Designing a nanobody against bacterial ApaG

The target, the bacterial protein ApaG: MTDETVYERTTEGITVRVLPIFLDEQSEPERGHYLWAYQVLIVNRGARTVQLMRRHWIVTDAFGRVQEVEGEGVVGEQPILAPGAQFDYTSGTPLPTPSGFMGGSYLMRDDTGRELTVAIPTFSLNSPESAGHLH

The starting nanobody: QVKLQESGGGLVQPGGSLRLSCASSVPLFKRNITGWYRQAPGKQRELVAGIFSPDRLRYADSVKGRFTISRDDAKNTVFLQMNSLTTEDTAVYYCNALEIRPGDNYNYWGQGTQVTVSS

The site lies across the target's strands, including Ile21, Leu35, Ala37, Gln39 and the stretch from Thr90 to Pro94, with loops carrying the acidic Glu4, Asp24, Glu25 and Glu77 nearby. The binder meets it with all three CDR loops and part of its framework. Numbering is sequential along each chain, not by an antibody scheme.

All structures and outcomes here are computed, with each variant judged at its modelled interface rather than measured. Substitutions are always in the binder, and each variant is made from and compared with the reference, the best design so far.

What does Arg58→Thr/Ile100→Leu/Gly103→Val do to the starting design? In CDR2, Arg58 forms a salt bridge with target Glu4 and a hydrogen bond with Gln39. In CDR3, Ile100 lies against target Leu35, Gly92, Thr93 and Pro94, while Gly103 grazes Val69.

Prediction: affinity falls, and the starting design stays the reference. Thr58 keeps the hydrogen bond but not the salt bridge, Leu100 loses target Thr93 and Pro94, and Val103 adds no real contact. With the substitutions made together, none can be singled out.

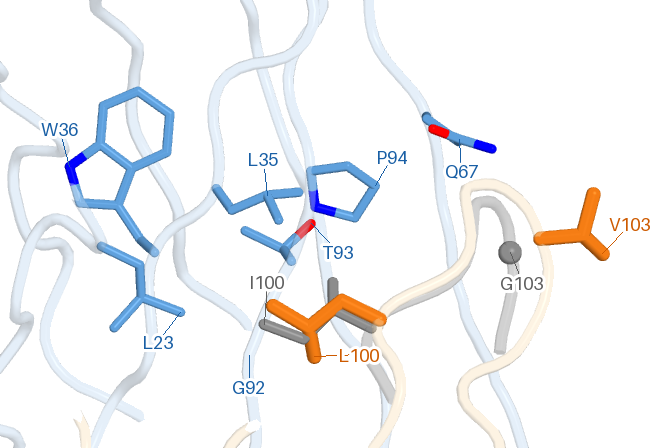
Ile100→Leu/Gly103→Val near target Leu35, Gly92, Thr93 and Pro94, with old side chains in gray, new ones in orange and target residues in blue. Dashes in these pictures mark polar contacts in a single prediction; the discussion ignores those that don't recur across predictions.

How much can Arg56→Lys matter? This CDR2 arginine only brushes target Ile21 and Phe22, and the substitution keeps its positive charge.

Prediction: affinity rises, making this variant the reference. Lys56 forms a hydrogen bond to the backbone of target Phe22 and a salt bridge with Asp24. Its compact amino group probably fits between these partners better than arginine's broad, flat tip.

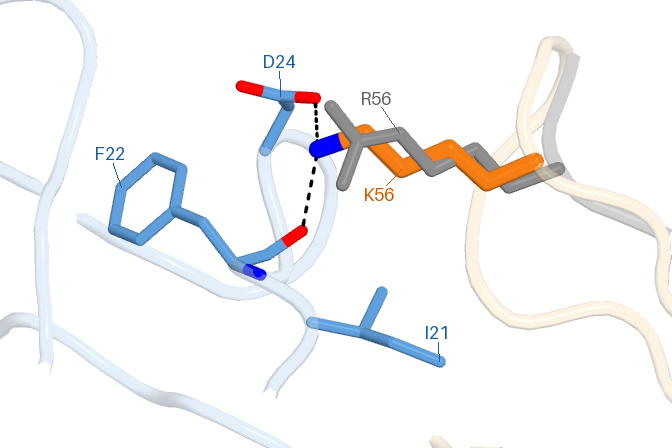
Arg56→Lys beside target Ile21, Phe22 and Asp24.

What follows from Phe52→Leu/Asn105→Ser/Asn107→Asp? Phe52, in CDR2, spreads over target Ile21, Leu23, Ala37, Gln39 and Thr90. In CDR3, Asn105 hydrogen-bonds to target Ser91 and the Gly92 backbone, and Asn107 skims Val75.

Prediction: the modelled affinity drops, so the reference is unchanged. Leu52 covers only target Ile21 and Ala37 of that patch, Ser105 loses the hydrogen bonds, and Asp107 remains at the margin. The shorter side chains at 52 and 105 are both plausible causes.

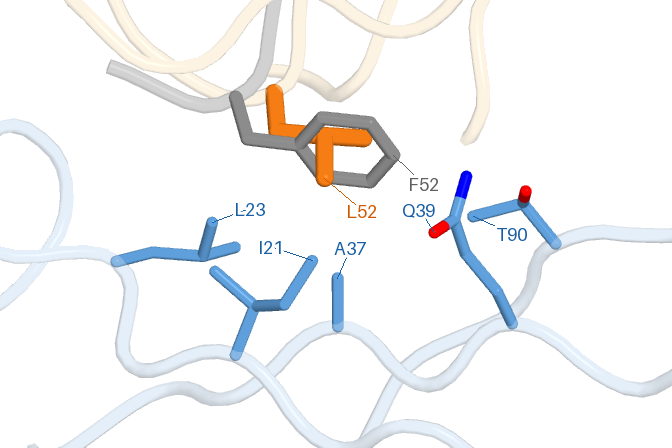
Phe52→Leu over target Ile21, Leu23, Ala37, Gln39 and Thr90.

And Ile100→Asn? In the current reference, Ile100 rests on target Gly92 and Thr93, and asparagine is similar in size but polar.

Prediction: affinity falls sharply, and the variant is set aside. Asn100 touches target Leu35 instead, while binder Pro102 loses target Pro94 and Lys56 loses its salt bridge. An amide sheds water at a cost, and this one finds no hydrogen bond to the target in return, which may explain the size of the loss.

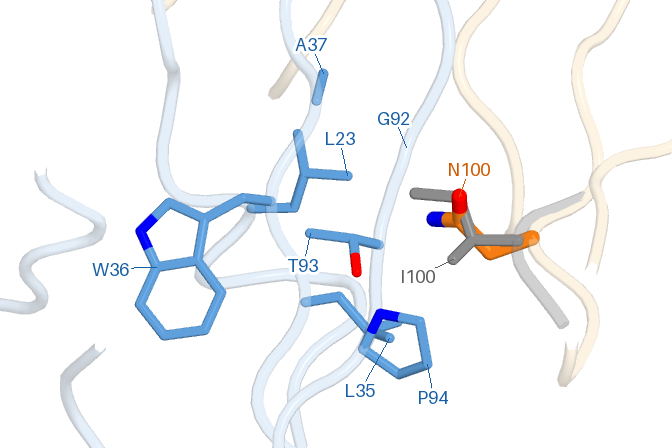
Ile100→Asn among target Leu35, Gly92, Thr93 and Pro94.

How does Lys56→His fare? The lysine links the backbone of target Phe22 with the carboxylate of Asp24.

Prediction: a fall in affinity leaves Lys56 in place. His56 leans on target Ile21 but makes neither polar link. Shorter and mostly uncharged at neutral pH, histidine probably lacks both the reach and the charge for this spot.

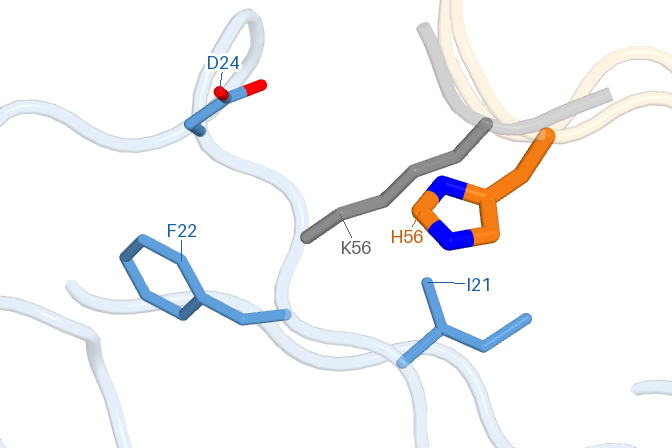
Lys56→His near target Ile21, Phe22 and Asp24.

What happens with Ser53→Tyr? This small CDR2 residue has only glancing contact with target Asp24 and Glu25.

Prediction: affinity falls, and Ser53 stays. Tyr53 gains contact with target Leu23, but binder Lys56 loses its links to target Phe22 and Asp24. The ring seems to disturb the fit of the loop, costing more than its own contact brings.

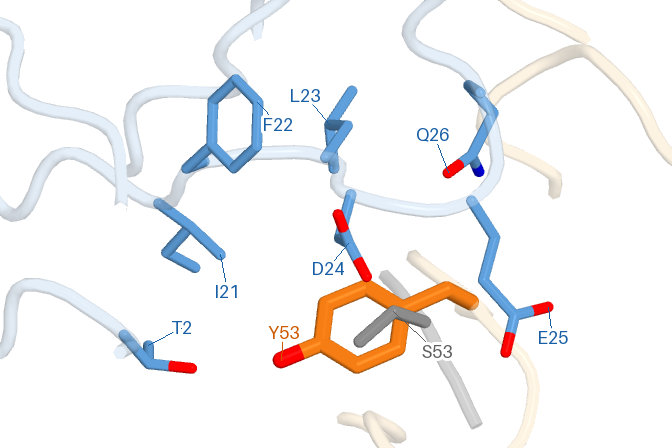
Ser53→Tyr beside target Leu23, Asp24 and Glu25.

Does Asn105→Asp change anything? The asparagine hydrogen-bonds to target Ser91 and the backbone of Gly92, and aspartate has nearly the same shape with a negative charge.

Prediction: affinity is about level, so the reference stands. Asp105 makes the same hydrogen bonds. Shape and an oxygen that accepts hydrogen bonds appear to matter more here than charge.

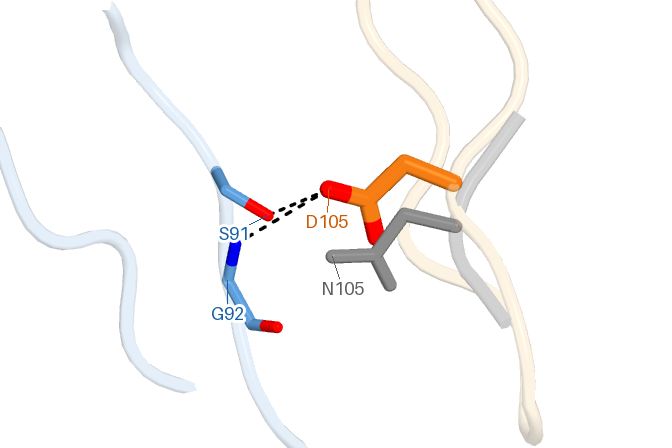
Asn105→Asp facing target Ser91 and Gly92.

What about Arg58→Tyr? Besides its polar links to target Glu4 and Gln39, Arg58 in this reference lays its side chain along Leu19, Ile21 and Gln39.

Prediction: the computed affinity declines, and Arg58 is retained. Tyr58 still touches target Gln39 and finds a hydrogen bond to Asp88, but leaves Glu4, Leu19 and Ile21. Binder Lys56 also loses its salt bridge. The rigid ring may be unable to follow the surface as the flexible chain does.

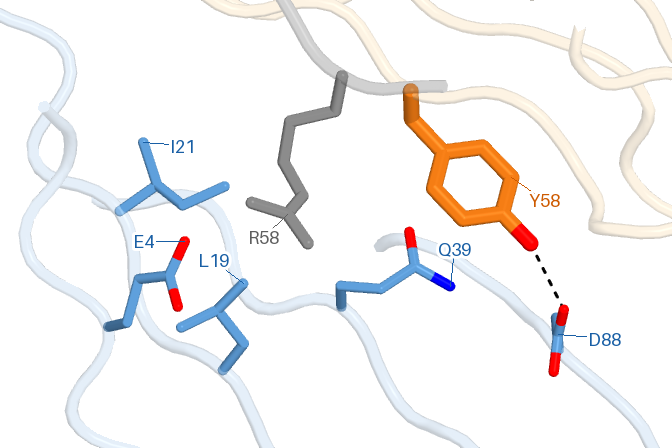
Arg58→Tyr among target Glu4, Leu19, Ile21, Gln39 and Asp88.

Where does Pro54→Tyr/Arg58→Gln/Leu98→Ala lead? Pro54, in CDR2, sits against target Glu25, Arg58 spans Glu4, Leu19, Ile21 and Gln39, and Leu98, in CDR3, covers Thr90 and Ser91.

Prediction: affinity falls steeply, and nothing is carried forward. Tyr54 keeps contact with target Glu25 and adds a backbone hydrogen bond to it. However, Gln58 holds only a hydrogen bond to target Gln39, Ala98 makes no lasting contact, and the Lys56 salt bridge disappears. Lost nonpolar contact at 58 and 98 is a likely contributor, though the shares are unknown.

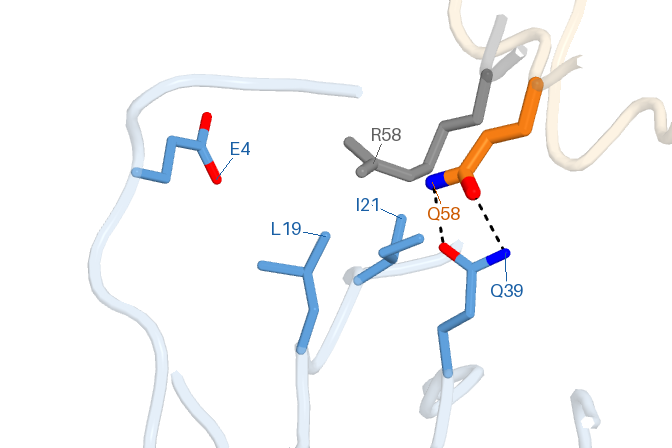
Arg58→Gln near target Glu4, Leu19, Ile21 and Gln39.

What does Ile100→Leu do by itself? Isoleucine, lying on target Gly92 and Thr93, differs from leucine only in where its side chain branches.

Prediction: affinity falls, so Ile100 remains. Leu100 touches target Leu35 and Gly92 but not Thr93, and binder Pro102 again parts from target Pro94. Nonpolar character alone seems insufficient; isoleucine's branch near the backbone may help seat the loop.

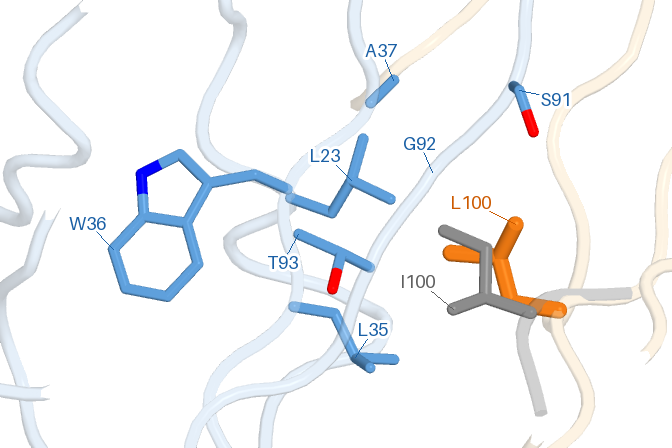
Ile100→Leu against target Leu35, Gly92 and Thr93.

How does Lys30→Tyr/Arg58→Leu/Asn105→Asp compare? Lys30, in CDR1, rests against target Glu25. Arg58 reaches target Glu4, Leu19, Ile21 and Gln39, and Asn105 bonds to Ser91 and Gly92.

Prediction: affinity rises, and this becomes the reference. Tyr30 only skirts target Glu25 and Gln26, but neighbouring Phe29 gains a backbone hydrogen bond to Gln26. Leu58 lies against target Leu19 and Gln39, and Asp105 keeps its hydrogen bonds while nestling against Ser91. The Glu4 salt bridge is therefore dispensable in this combination. Unlike threonine, tyrosine and glutamine, leucine at 58 touches target Leu19, which may help. Asp105 alone was neutral, pointing toward positions 30 and 58, but neither substitution is isolated.

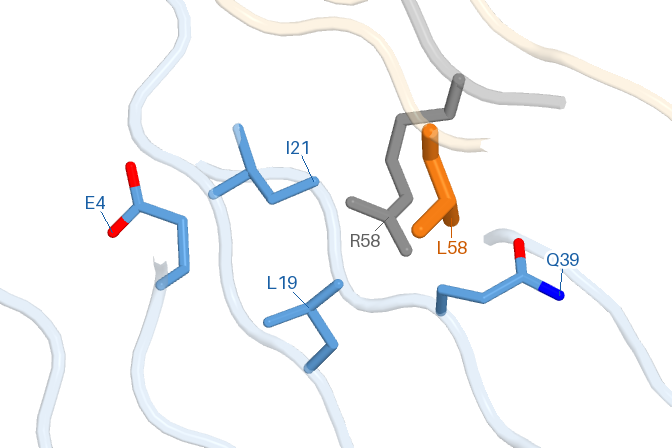
Arg58→Leu near target Glu4, Leu19, Ile21 and Gln39.

What comes of Asn107→Tyr? Asn107 has no persistent contact with the target in this reference.

Prediction: affinity hardly moves, and the reference holds. Tyr107 reaches target Val75 and hydrogen-bonds to the Thr90 backbone. The contacts do not explain why this brings no gain.

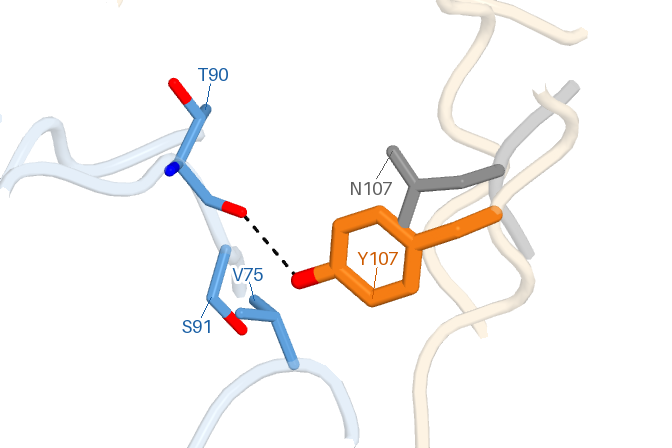
Asn107→Tyr near target Val75, Thr90 and Ser91.

And Ile33→Val? This CDR1 isoleucine touches target Leu23, and valine is one carbon smaller.

Prediction: there is little change in affinity, and Ile33 is kept. Val33 still meets target Leu23, suggesting that either branched side chain is enough.

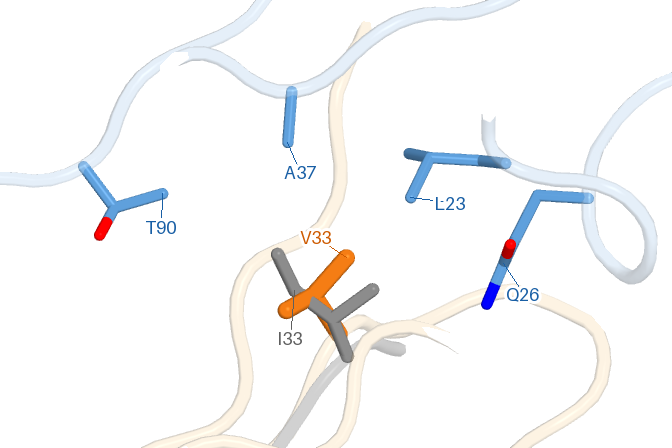
Ile33→Val beside target Leu23 and Ala37.

What is the effect of Pro54→Lys/Tyr106→Val/Asn107→Tyr? Pro54 lies against target Glu25, while Tyr106 and Asn107 have no regular partner on the target.

Prediction: affinity stays much the same, as does the reference. Lys54 makes a backbone hydrogen bond to target Glu25 but no salt bridge, and binder Ser53 now bonds to Asp24. Val106 stays clear of the target, and Tyr107 repeats its earlier contacts. These positions may be tolerant, or their effects may cancel.

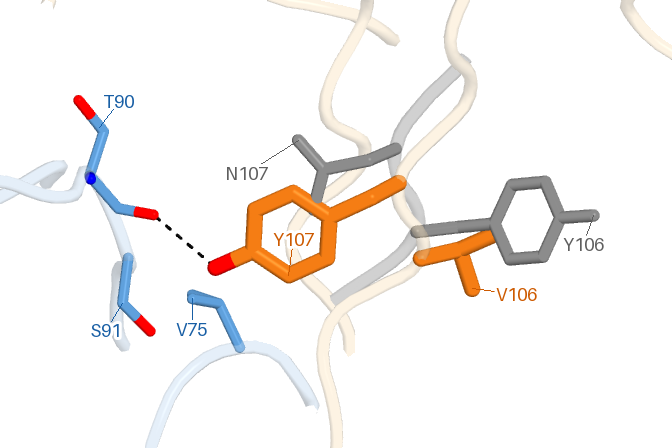
Tyr106→Val/Asn107→Tyr near target Val75, Thr90 and Ser91.

What does Tyr30→Gln/Ile33→Tyr/Lys56→Phe bring? Tyr30 grazes target Glu25 and Gln26, Ile33 touches Leu23, and Lys56 engages Ile21, the Phe22 backbone and Asp24.

Prediction: affinity falls by a wide margin, and the reference stays. The nanobody docks differently, with Gln30 bonding to target Glu77, Tyr33 against Gln26, and Phe56 over Gly92, Thr93 and Pro94. Losing lysine's polar links and enlarging position 33 could each unsettle the original arrangement.

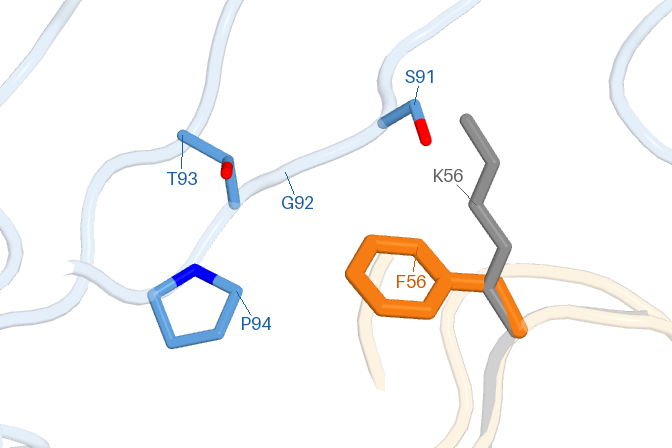
Lys56→Phe by target Gly92, Thr93 and Pro94, with the old binder laid onto the new pose.

The best design overall carries Lys30→Tyr/Arg56→Lys/Arg58→Leu/Asn105→Asp. Its predicted affinity is far above that of the start, and its interface is modelled with confidence.

Its sequence: QVKLQESGGGLVQPGGSLRLSCASSVPLFYRNITGWYRQAPGKQRELVAGIFSPDKLLYADSVKGRFTISRDDAKNTVFLQMNSLTTEDTAVYYCNALEIRPGDDYNYWGQGTQVTVSS

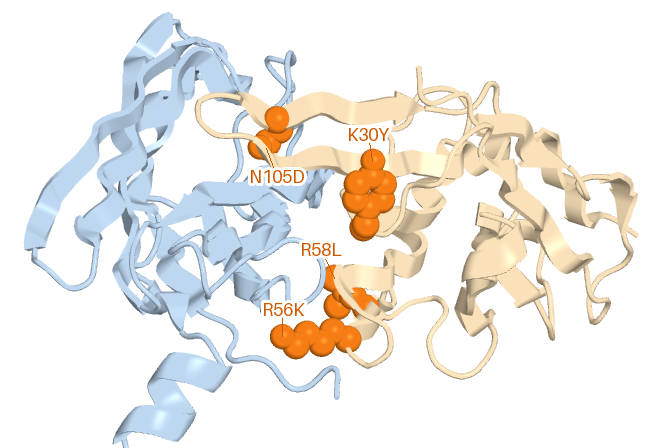
The final complex, with the target in pale blue, the binder in pale orange and side chains that differ from the start as orange spheres.

What, then, does ApaG want from a binder? The predictions most clearly favor lysine at binder position 56, reaching target Asp24 and the Phe22 backbone, and isoleucine at 100, against target Gly92 and Thr93. Position 105 takes asparagine or aspartate to bond with target Ser91 and Gly92, and 33 takes isoleucine or valine against Leu23. On evidence from combined substitutions, they also favor phenylalanine at 52 over target Ile21, Leu23, Ala37 and Thr90, leucine at 58 against Leu19, and leucine at 98 against Thr90. Framework contacts, such as the salt bridges from Arg45 to target Glu77 and Arg71 to target Glu25, remain untested.

The predictions argue against tyrosine at 53 or 58, histidine in place of Lys56, and leucine or especially asparagine at 100. Extra contact at 107 earns no predicted gain, and new contacts tend not to pay when they come at the expense of those made by Lys56.